# Mutating a minibinder against a blue copper domain

The surface covered by the binder was built mostly from loops, with nonpolar and aromatic side chains lying among charged ones. It belonged to a blue (type 1) copper domain-containing protein from a Gammaproteobacteria bacterium, and the binder was a helical miniprotein of 93 residues. Every structure and every effect on binding described here was computed rather than measured.

Target sequence: MKKTTQLLGIFLGAVWLNLAAAGNDVVNVEELDIEYAPDAITLQLGQTLHLVNKDPFFHNSRISVLKADGSEGTVVMKAKKELPNDETDFKFTKTGKYKIRCMVHDGMTAVVTVTK

Starting binder sequence: EEERRRRIREAYLANIVYMPRPEGEDVEDDPFAGKSEEEREEIKRKALSALERGDYEAFKAVLEEYFPELFASEEQRGRVEEFIKQMKVHLSQ

In silico complex, binder last:
């Protein structure tokens, strides 16, 4: 009786530990007042970039590789229409620097640094 | 404040110009296709000048000259009017 109870407790404890580890998988960025907030983001491979449009008009975020000379390279997330309160999730597959750009609002950009 | 209002006008102008046409939902379709950079900037200046004056009839006239498809149906005209309404609300805050 007591030994069986201990085995169930161990199984439940393992599940509990796994749930606690999941809490840091998302990095949040708001699109507000025609800005990304924050506009400098650091995340690790495996984390999800979470964009939310907090403006009353649509945005159109594209993500591309940010090259050392400051120019944009390969597009890694194609732009789509983001209505007010729409959410966009994205996971990077390679470390490095990337640029987020709203394709409809000039000057609305952010930099993402992806680390291991 | 004055920079805030300018940014709001620019944001809504961009939304109206890049509004999906009946044939497409992809905002990467370029409404300025076939226009030079100078033409693009002139159109934006004319439209923004009308908005700065609060002359929404002149604003729509500029848009209709360069983007007649936005005014080709009652549905599209209605969407343009809705963005103008939302811009006015946003500017008043």
């Amino acid at each position: 009786m007591k030994k069986t109870t201990q085995l169930l407790g161990i199984f439940l404890g393992a599940v509990w530990l796994n749930l606690a580890a999941a809490g840091n998988d998302v990095v949040n960025v708001e699109e507000l007042d025609i800005e990304y907030a924050p506009d400098a983001i650091t995340l690790q491979l495996g984390q999800t970039l979470h964009l939310v449009n907090k403006d009353p008009f649509f945005h159109n975020s594209r993500i591309s590789v940010l090259k050392a000379d400051g120019s944009e390279g390969t597009v890694v997330m194609k732009a789509k229409k983001e209505l007010p309160n729409d959410e966009t999730d994205f996971k990077f597959t390679k470390t490095g620097k990337y640029k987020i750009r709203c394709m409809v609002h000039d000057g609305m950009t952010a930099v993402v640094t992806v680390t291991k | 404040e004055e920079e805030r209002r300018r940014r709001i006008r620019e944001a809504y102008l961009a939304n109206i110009v890049y509004m999906p046409r009946p044939e497409g939902e992809d905002v990467e379709d370029d409404p300025f296709a076939g226009k030079s950079e100078e033409e693009r900037e002139e159109i934006k200046r004319k439209a923004l000048s009308a908005l700065e004056r609060g002359d929404y009839e002149a604003f729509k006239a500029v848009l209709e000259e360069y983007f007649p498809e936005l005014f080709a149906s009652e549905e599209q005209r209605g969407r343009v009017e809705e963005f103008i309404k939302q811009m006015k609300v946003h500017l008043s805050q």

In the starting model, the binder's first helix lay across target Ile34, Phe57, Phe58, Val104 and His105. A binder loop reached target Asn60 and Ala79, and the fifth helix met target Pro56, Phe57 and Phe58. Each mutant was made from the best design so far and compared with it.

## Mutant 1

Changing binder tyrosine 18 to tryptophan and aspartate 26 to glutamate was predicted to be neutral. In the first helix, Tyr18 had rested on target Val104, and the larger indole reached Phe58 as well. The loop residue Asp26 had only grazed target Lys78, while glutamate found no lasting partner. Binder Pro20 also lost contact with target Lys81, so gains and losses may have cancelled. Neither mutation was kept.

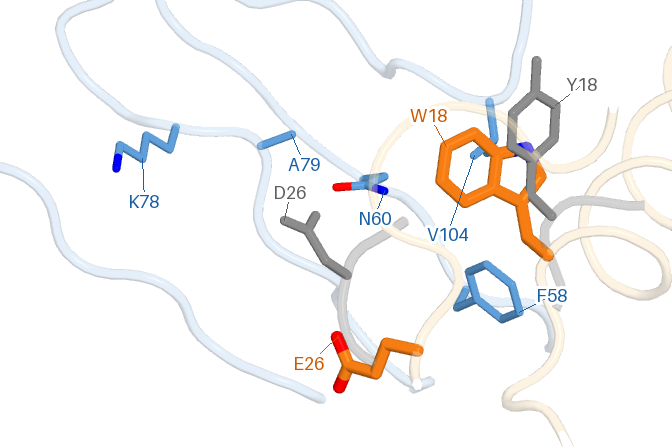
Tyrosine 18 to tryptophan and aspartate 26 to glutamate near target Phe58, Lys78 and Val104, with old side chains gray, new ones orange and target residues blue. The close-ups each come from a single predicted structure, whose polar contacts are dashed; the description keeps to bonds found in a majority of the models.

## Mutant 2

Binder arginine 7 to valine, together with histidine 90 to tyrosine, was predicted to be deleterious. Arg7, in the first helix, had formed a salt bridge with target Glu35, leaned on Ile34 and hydrogen-bonded to the backbone of Asp33 and Ile34. His90, in the fifth helix, had lain against target Pro56 and Phe57. The discarded mutant could not be placed reliably on the target. Valine cannot supply arginine's polar bonds, but either mutation could have been responsible.

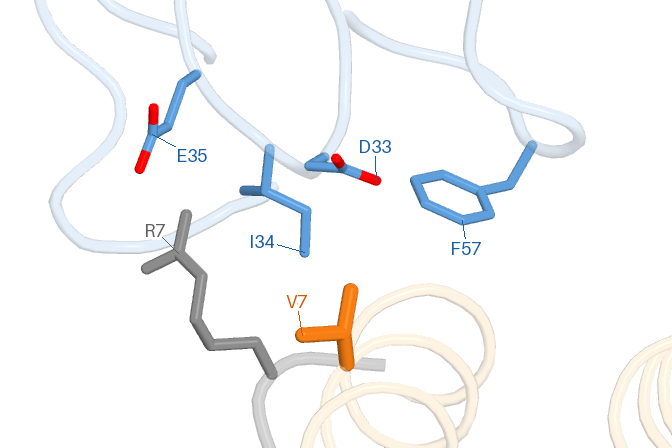
Arginine 7 to valine, beside target Asp33, Ile34 and Glu35.

## Mutant 3

A deleterious effect was predicted for binder histidine 90 to alanine alone. The binding arrangement became uncertain, perhaps because a methyl group was too small to replace the ring against target Pro56 and Phe57. His90 stayed.

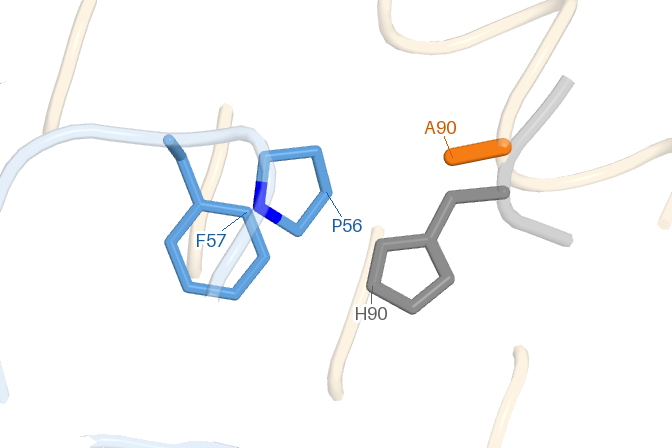
Histidine 90 to alanine, beside target Pro56 and Phe57.

## Mutant 4

Binder valine 27 to threonine was predicted to be neutral. This loop valine had sat against target Asn60, which threonine merely brushed. The two side chains are similar in shape, which may explain the tolerance for a hydroxyl. Val27 was retained.

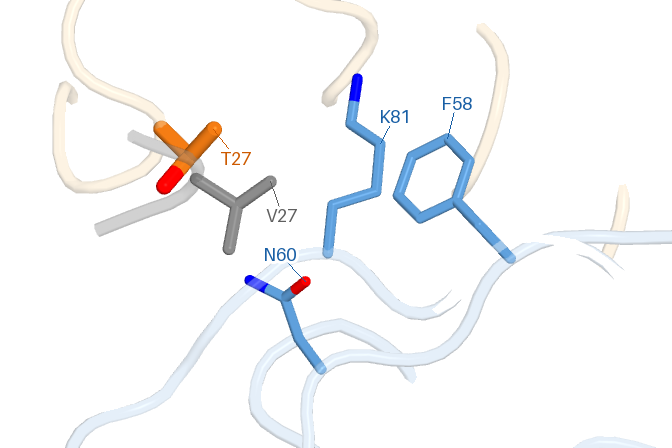
Valine 27 to threonine, with target Phe58, Asn60 and Lys81.

## Mutant 5

For binder alanine 11 to valine, the prediction was strongly deleterious. Ala11, in the first helix, had nestled against target Ile34 and Phe57 while its backbone hydrogen-bonded to His105. No dependable complex emerged with valine. Such a close approach probably left no room for a branched side chain, and alanine remained.

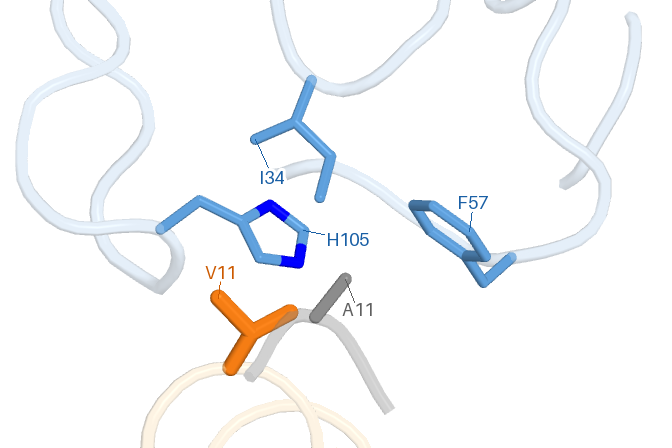
Alanine 11 to valine, among target Ile34, Phe57 and His105.

## Mutant 6

Replacing binder proline 20 with phenylalanine was predicted to be deleterious. Pro20, at the end of the first helix, had touched target Lys81, whereas the mutant's position on the target was uncertain. A bulky aromatic ring may have fitted poorly at this charged edge. The mutation was dropped.

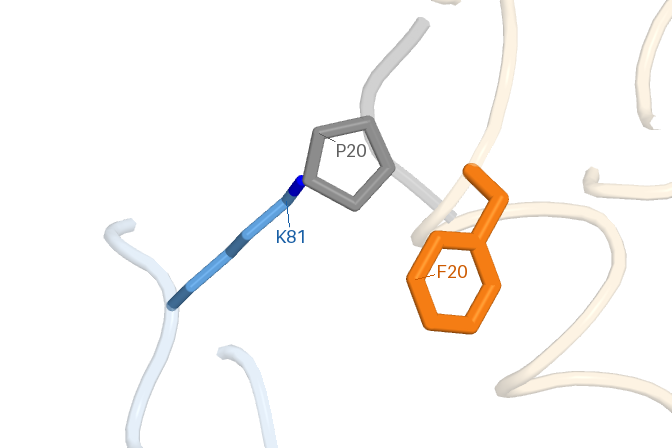
Proline 20 to phenylalanine, near target Lys81.

## Mutant 7

Binder asparagine 15 to glutamine was predicted to be deleterious. From the first helix, Asn15 had fitted against target Phe57 and Phe58 and hydrogen-bonded to His105 and the Phe58 backbone. Glutamine gave no trustworthy binding arrangement. It has the same amide, but its extra methylene presumably carried that group out of register, and Asn15 was kept.

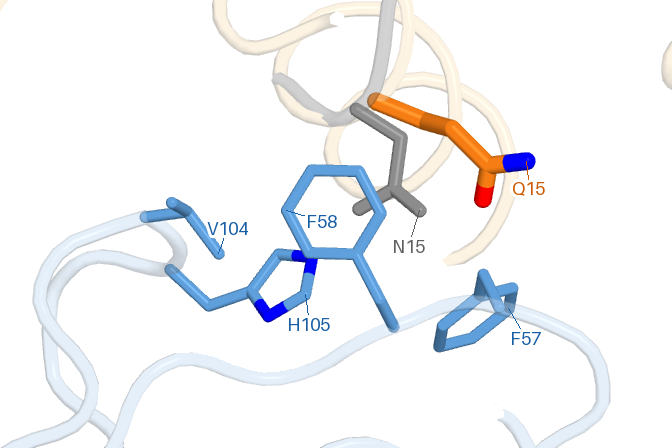
Asparagine 15 to glutamine, among target Phe57, Phe58 and His105.

## Mutant 8

The combination of binder arginine 7 to lysine and proline 20 to serine was predicted to be beneficial. Lysine preserved the salt bridge to target Glu35, the hydrogen bond to the Asp33 backbone and the contact with Ile34, though not the bond to the Ile34 backbone. Serine gave up proline's contact with target Lys81.

The gains appeared in the binder loop, where Val27 met target Ala79, and Glu28 formed a salt bridge with target Arg62 and touched Met103. Removing the rigid proline may have let the loop settle differently, although neither mutation was tested alone. This became the best design so far.

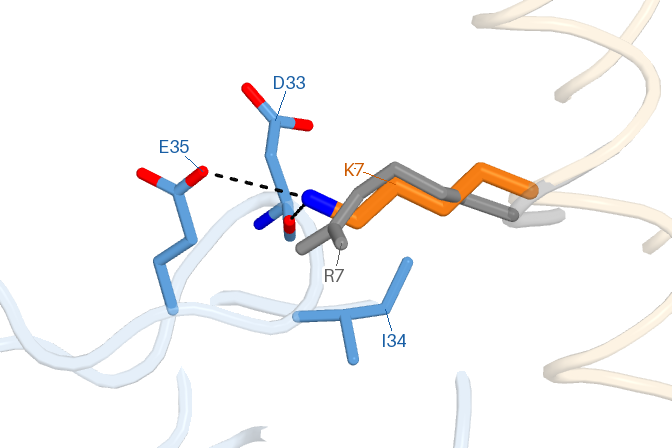
Arginine 7 to lysine, beside target Asp33, Ile34 and Glu35.

## Mutant 9

Binder glutamate 28 to aspartate with histidine 90 to valine was predicted to be neutral. The shorter acid still paired with target Arg62 but lost Met103, and valine held target Pro56 but not Phe57. Elsewhere, binder Tyr12 gained a hydrogen bond to the target Pro56 backbone and binder Tyr18 one to target Asn60, which binder Val27 no longer touched. These exchanges may have balanced out, and neither mutation was adopted.

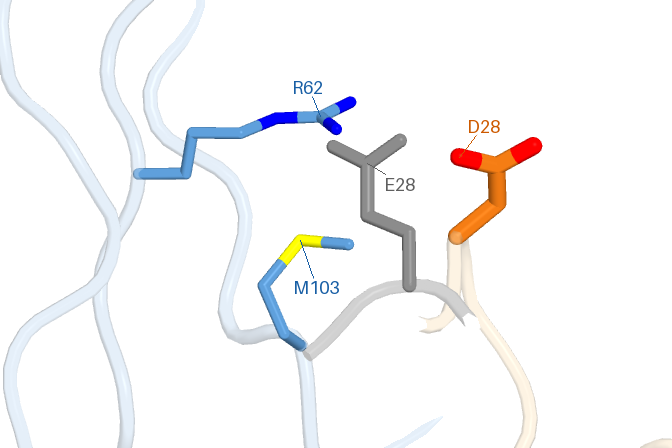
Glutamate 28 to aspartate near target Arg62 and Met103, with the old binder laid onto the new pose.

## Mutant 10

The prediction for binder asparagine 15 to aspartate was deleterious. Aspartate kept the hydrogen bonds to target His105 and the Phe58 backbone and lay against both Phe57 and Phe58, so the contacts did not explain the result. One possible cost was burying a negative charge beside aromatic rings. Asparagine stayed.

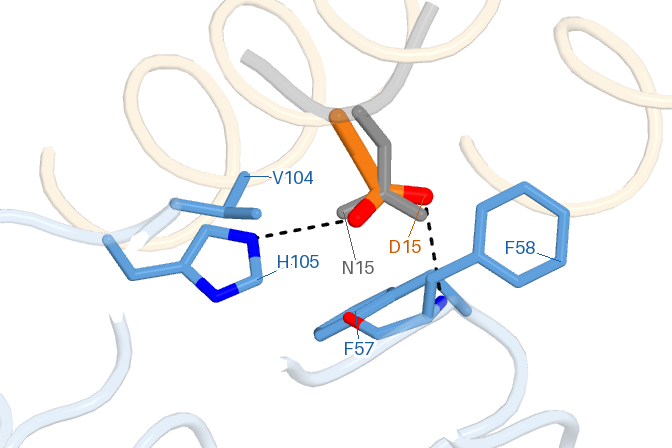
Asparagine 15 to aspartate, among target Phe57, Phe58 and His105.

## Mutant 11

Together, binder alanine 11 to serine and valine 27 to methionine were predicted to be deleterious. Ala11 had occupied the site by target Ile34, Phe57 and His105, and Val27 by now lay against target Asn60, Ala79, Lys80 and Lys81. The mutant could not be positioned with confidence and was set aside. A hydroxyl in a tight nonpolar site or a longer side chain in the loop could each have disturbed the fit.

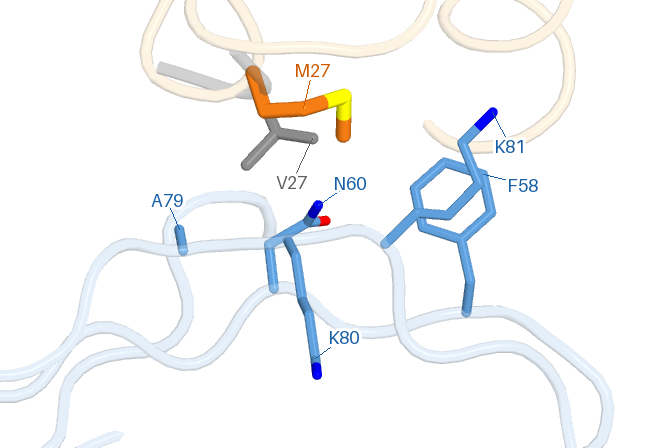
Valine 27 to methionine, with target Asn60, Ala79, Lys80 and Lys81.

## Mutant 12

Binder asparagine 15 to alanine was predicted to be strongly deleterious. Alanine removed the amide that had bonded to target His105 and the Phe58 backbone, and no reliable complex was obtained. Those bonds probably helped fix the helix in place, and Asn15 was retained.

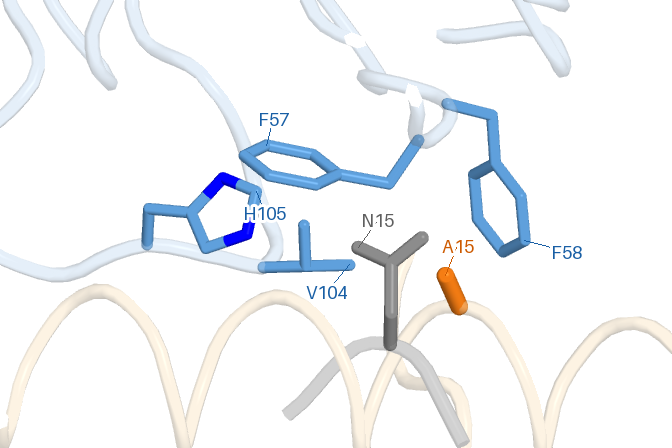
Asparagine 15 to alanine, among target Phe57, Phe58 and His105.

## Mutant 13

A beneficial effect was predicted for binder tyrosine 18 to histidine. Tyrosine had by this stage been resting on target Phe58 and Val104 and hydrogen-bonding to the Met103 backbone. Histidine kept the nonpolar contacts without that bond, and binder His90 lost touch with target Phe57. The contacts therefore offered no clear explanation, though the smaller ring may have fitted more easily. His18 joined the best design so far.

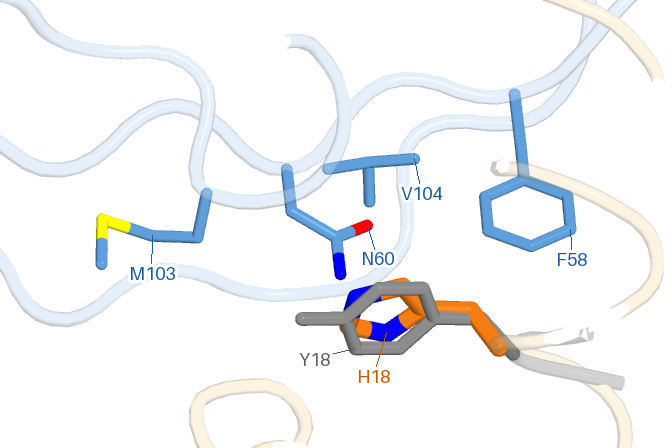
Tyrosine 18 to histidine, beside target Phe58, Met103 and Val104.

## Mutant 14

Pairing binder isoleucine 8 to methionine with asparagine 15 to alanine was predicted to be strongly deleterious. Ile8, in the first helix, had made no persistent contact with the target, whereas Asn15 had bonded to target His105 and Phe58. The binding arrangement was uncertain, and the pair was rejected. Mutant 12 suggested that losing Asn15 was enough to account for this, leaving methionine's effect unknown.

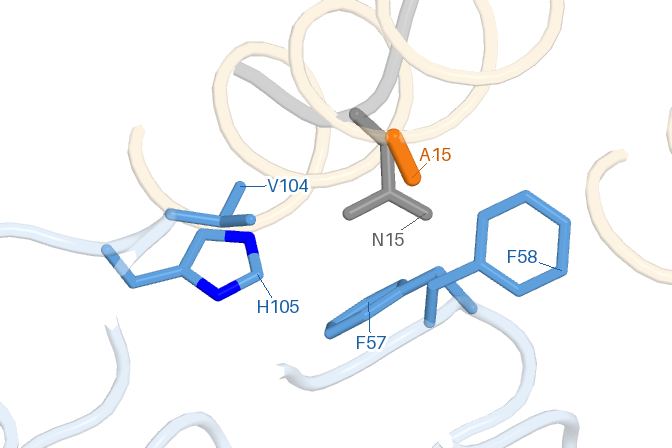
Asparagine 15 to alanine, shown with target Phe57, Phe58, Val104 and His105.

## Mutant 15

Binder glutamate 23 to aspartate and glutamine 86 to arginine were jointly predicted to be deleterious. The loop residue Glu23 had formed a salt bridge with target Lys81, which the shorter aspartate did not maintain. In the fifth helix, arginine only skimmed target Pro56, as glutamine had. The lost salt bridge was a plausible cause, but the mutations were not separated. Neither was kept.

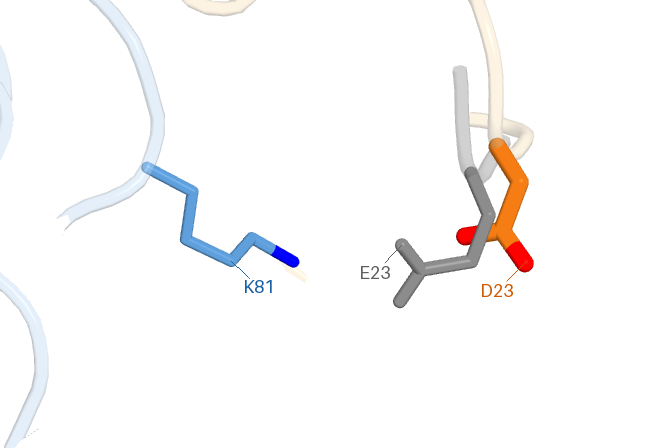
Glutamate 23 to aspartate, near target Lys81.

## Mutant 16

Changing binder tyrosine 12 to tryptophan and phenylalanine 83 to methionine was predicted to be beneficial. In the first helix, Tyr12 had rested on target Phe57, and tryptophan covered Pro56 too. In the fifth helix, methionine made only slight contact with target Phe58, where phenylalanine had sat closely. The broad indole against proline and phenylalanine rings may have supplied the gain, but it was not tested alone. Both mutations entered the best design so far.

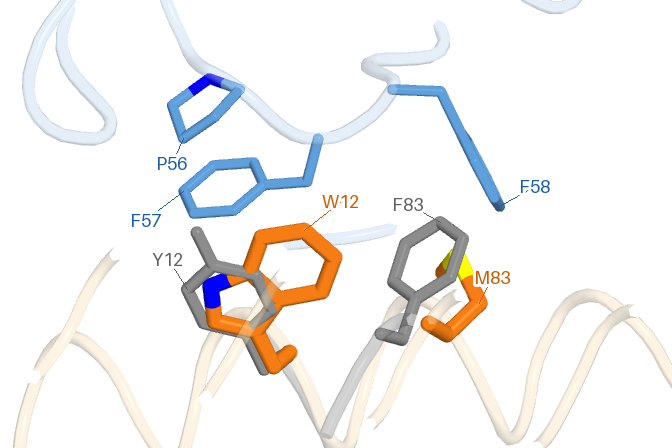
Tyrosine 12 to tryptophan and phenylalanine 83 to methionine, with target Pro56, Phe57 and Phe58.

## Mutant 17

For binder lysine 7 to histidine with asparagine 15 to tyrosine, the prediction was strongly deleterious. Lys7 had engaged target Asp33, Ile34 and Glu35, and Asn15 had engaged target Phe57, Phe58 and His105. No convincing complex was modelled. Histidine is shorter than lysine and mostly uncharged, and tyrosine was probably too large for the asparagine's site, so either could have contributed. Both were discarded.

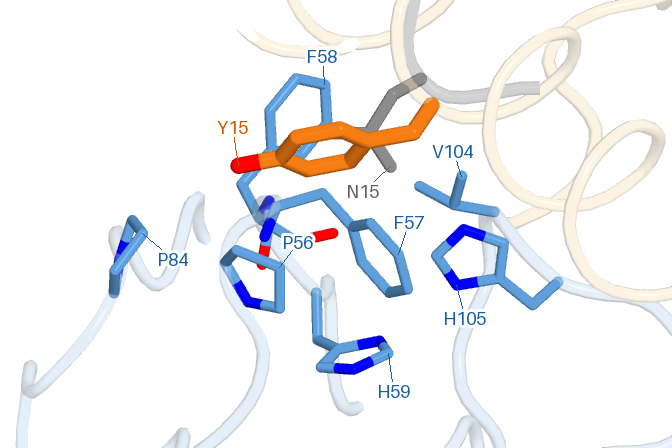
Asparagine 15 to tyrosine near target Phe57, Phe58 and His105, with the mutant laid onto the earlier design's pose.

## The resulting design

Mutant 16 was the best design overall, with a confidently modelled interface and a large predicted improvement over the start. It carried arginine 7 to lysine, tyrosine 12 to tryptophan, tyrosine 18 to histidine, proline 20 to serine and phenylalanine 83 to methionine.

Final binder sequence: EEERRRKIREAWLANIVHMSRPEGEDVEDDPFAGKSEEEREEIKRKALSALERGDYEAFKAVLEEYFPELFASEEQRGRVEEMIKQMKVHLSQ

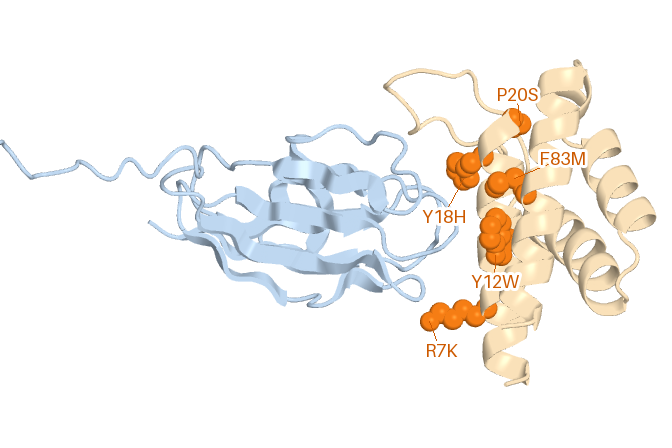
The whole final complex, with the target pale blue, the binder pale orange and side chains that differ from the start as orange spheres.

## What this target wants from a binder

The predictions favored a first helix fitted closely to target Ile34, Phe57, Phe58 and His105. Binder position 11 did best with a small nonpolar alanine, and position 15 with asparagine, a short, neutral hydrogen-bonding residue that no tested replacement matched. Around them, the favored designs had a long cationic side chain at position 7 for target Glu35, a broad aromatic ring at 12 for target Pro56 and Phe57, and a compact ring at 18 for target Phe58 and Val104.

At the edges, the predictions favored a compact residue at binder position 27, an acid at 28 facing target Arg62, and histidine at 90 against target Pro56, with valine tolerated there in a double mutant. Serine at 20 and glutamate at 23 were also preferred, on evidence from paired mutations. The clearest changes to avoid were added bulk at binder positions 11 and 20, a different length or charge at 15, and trimming 90 to alanine.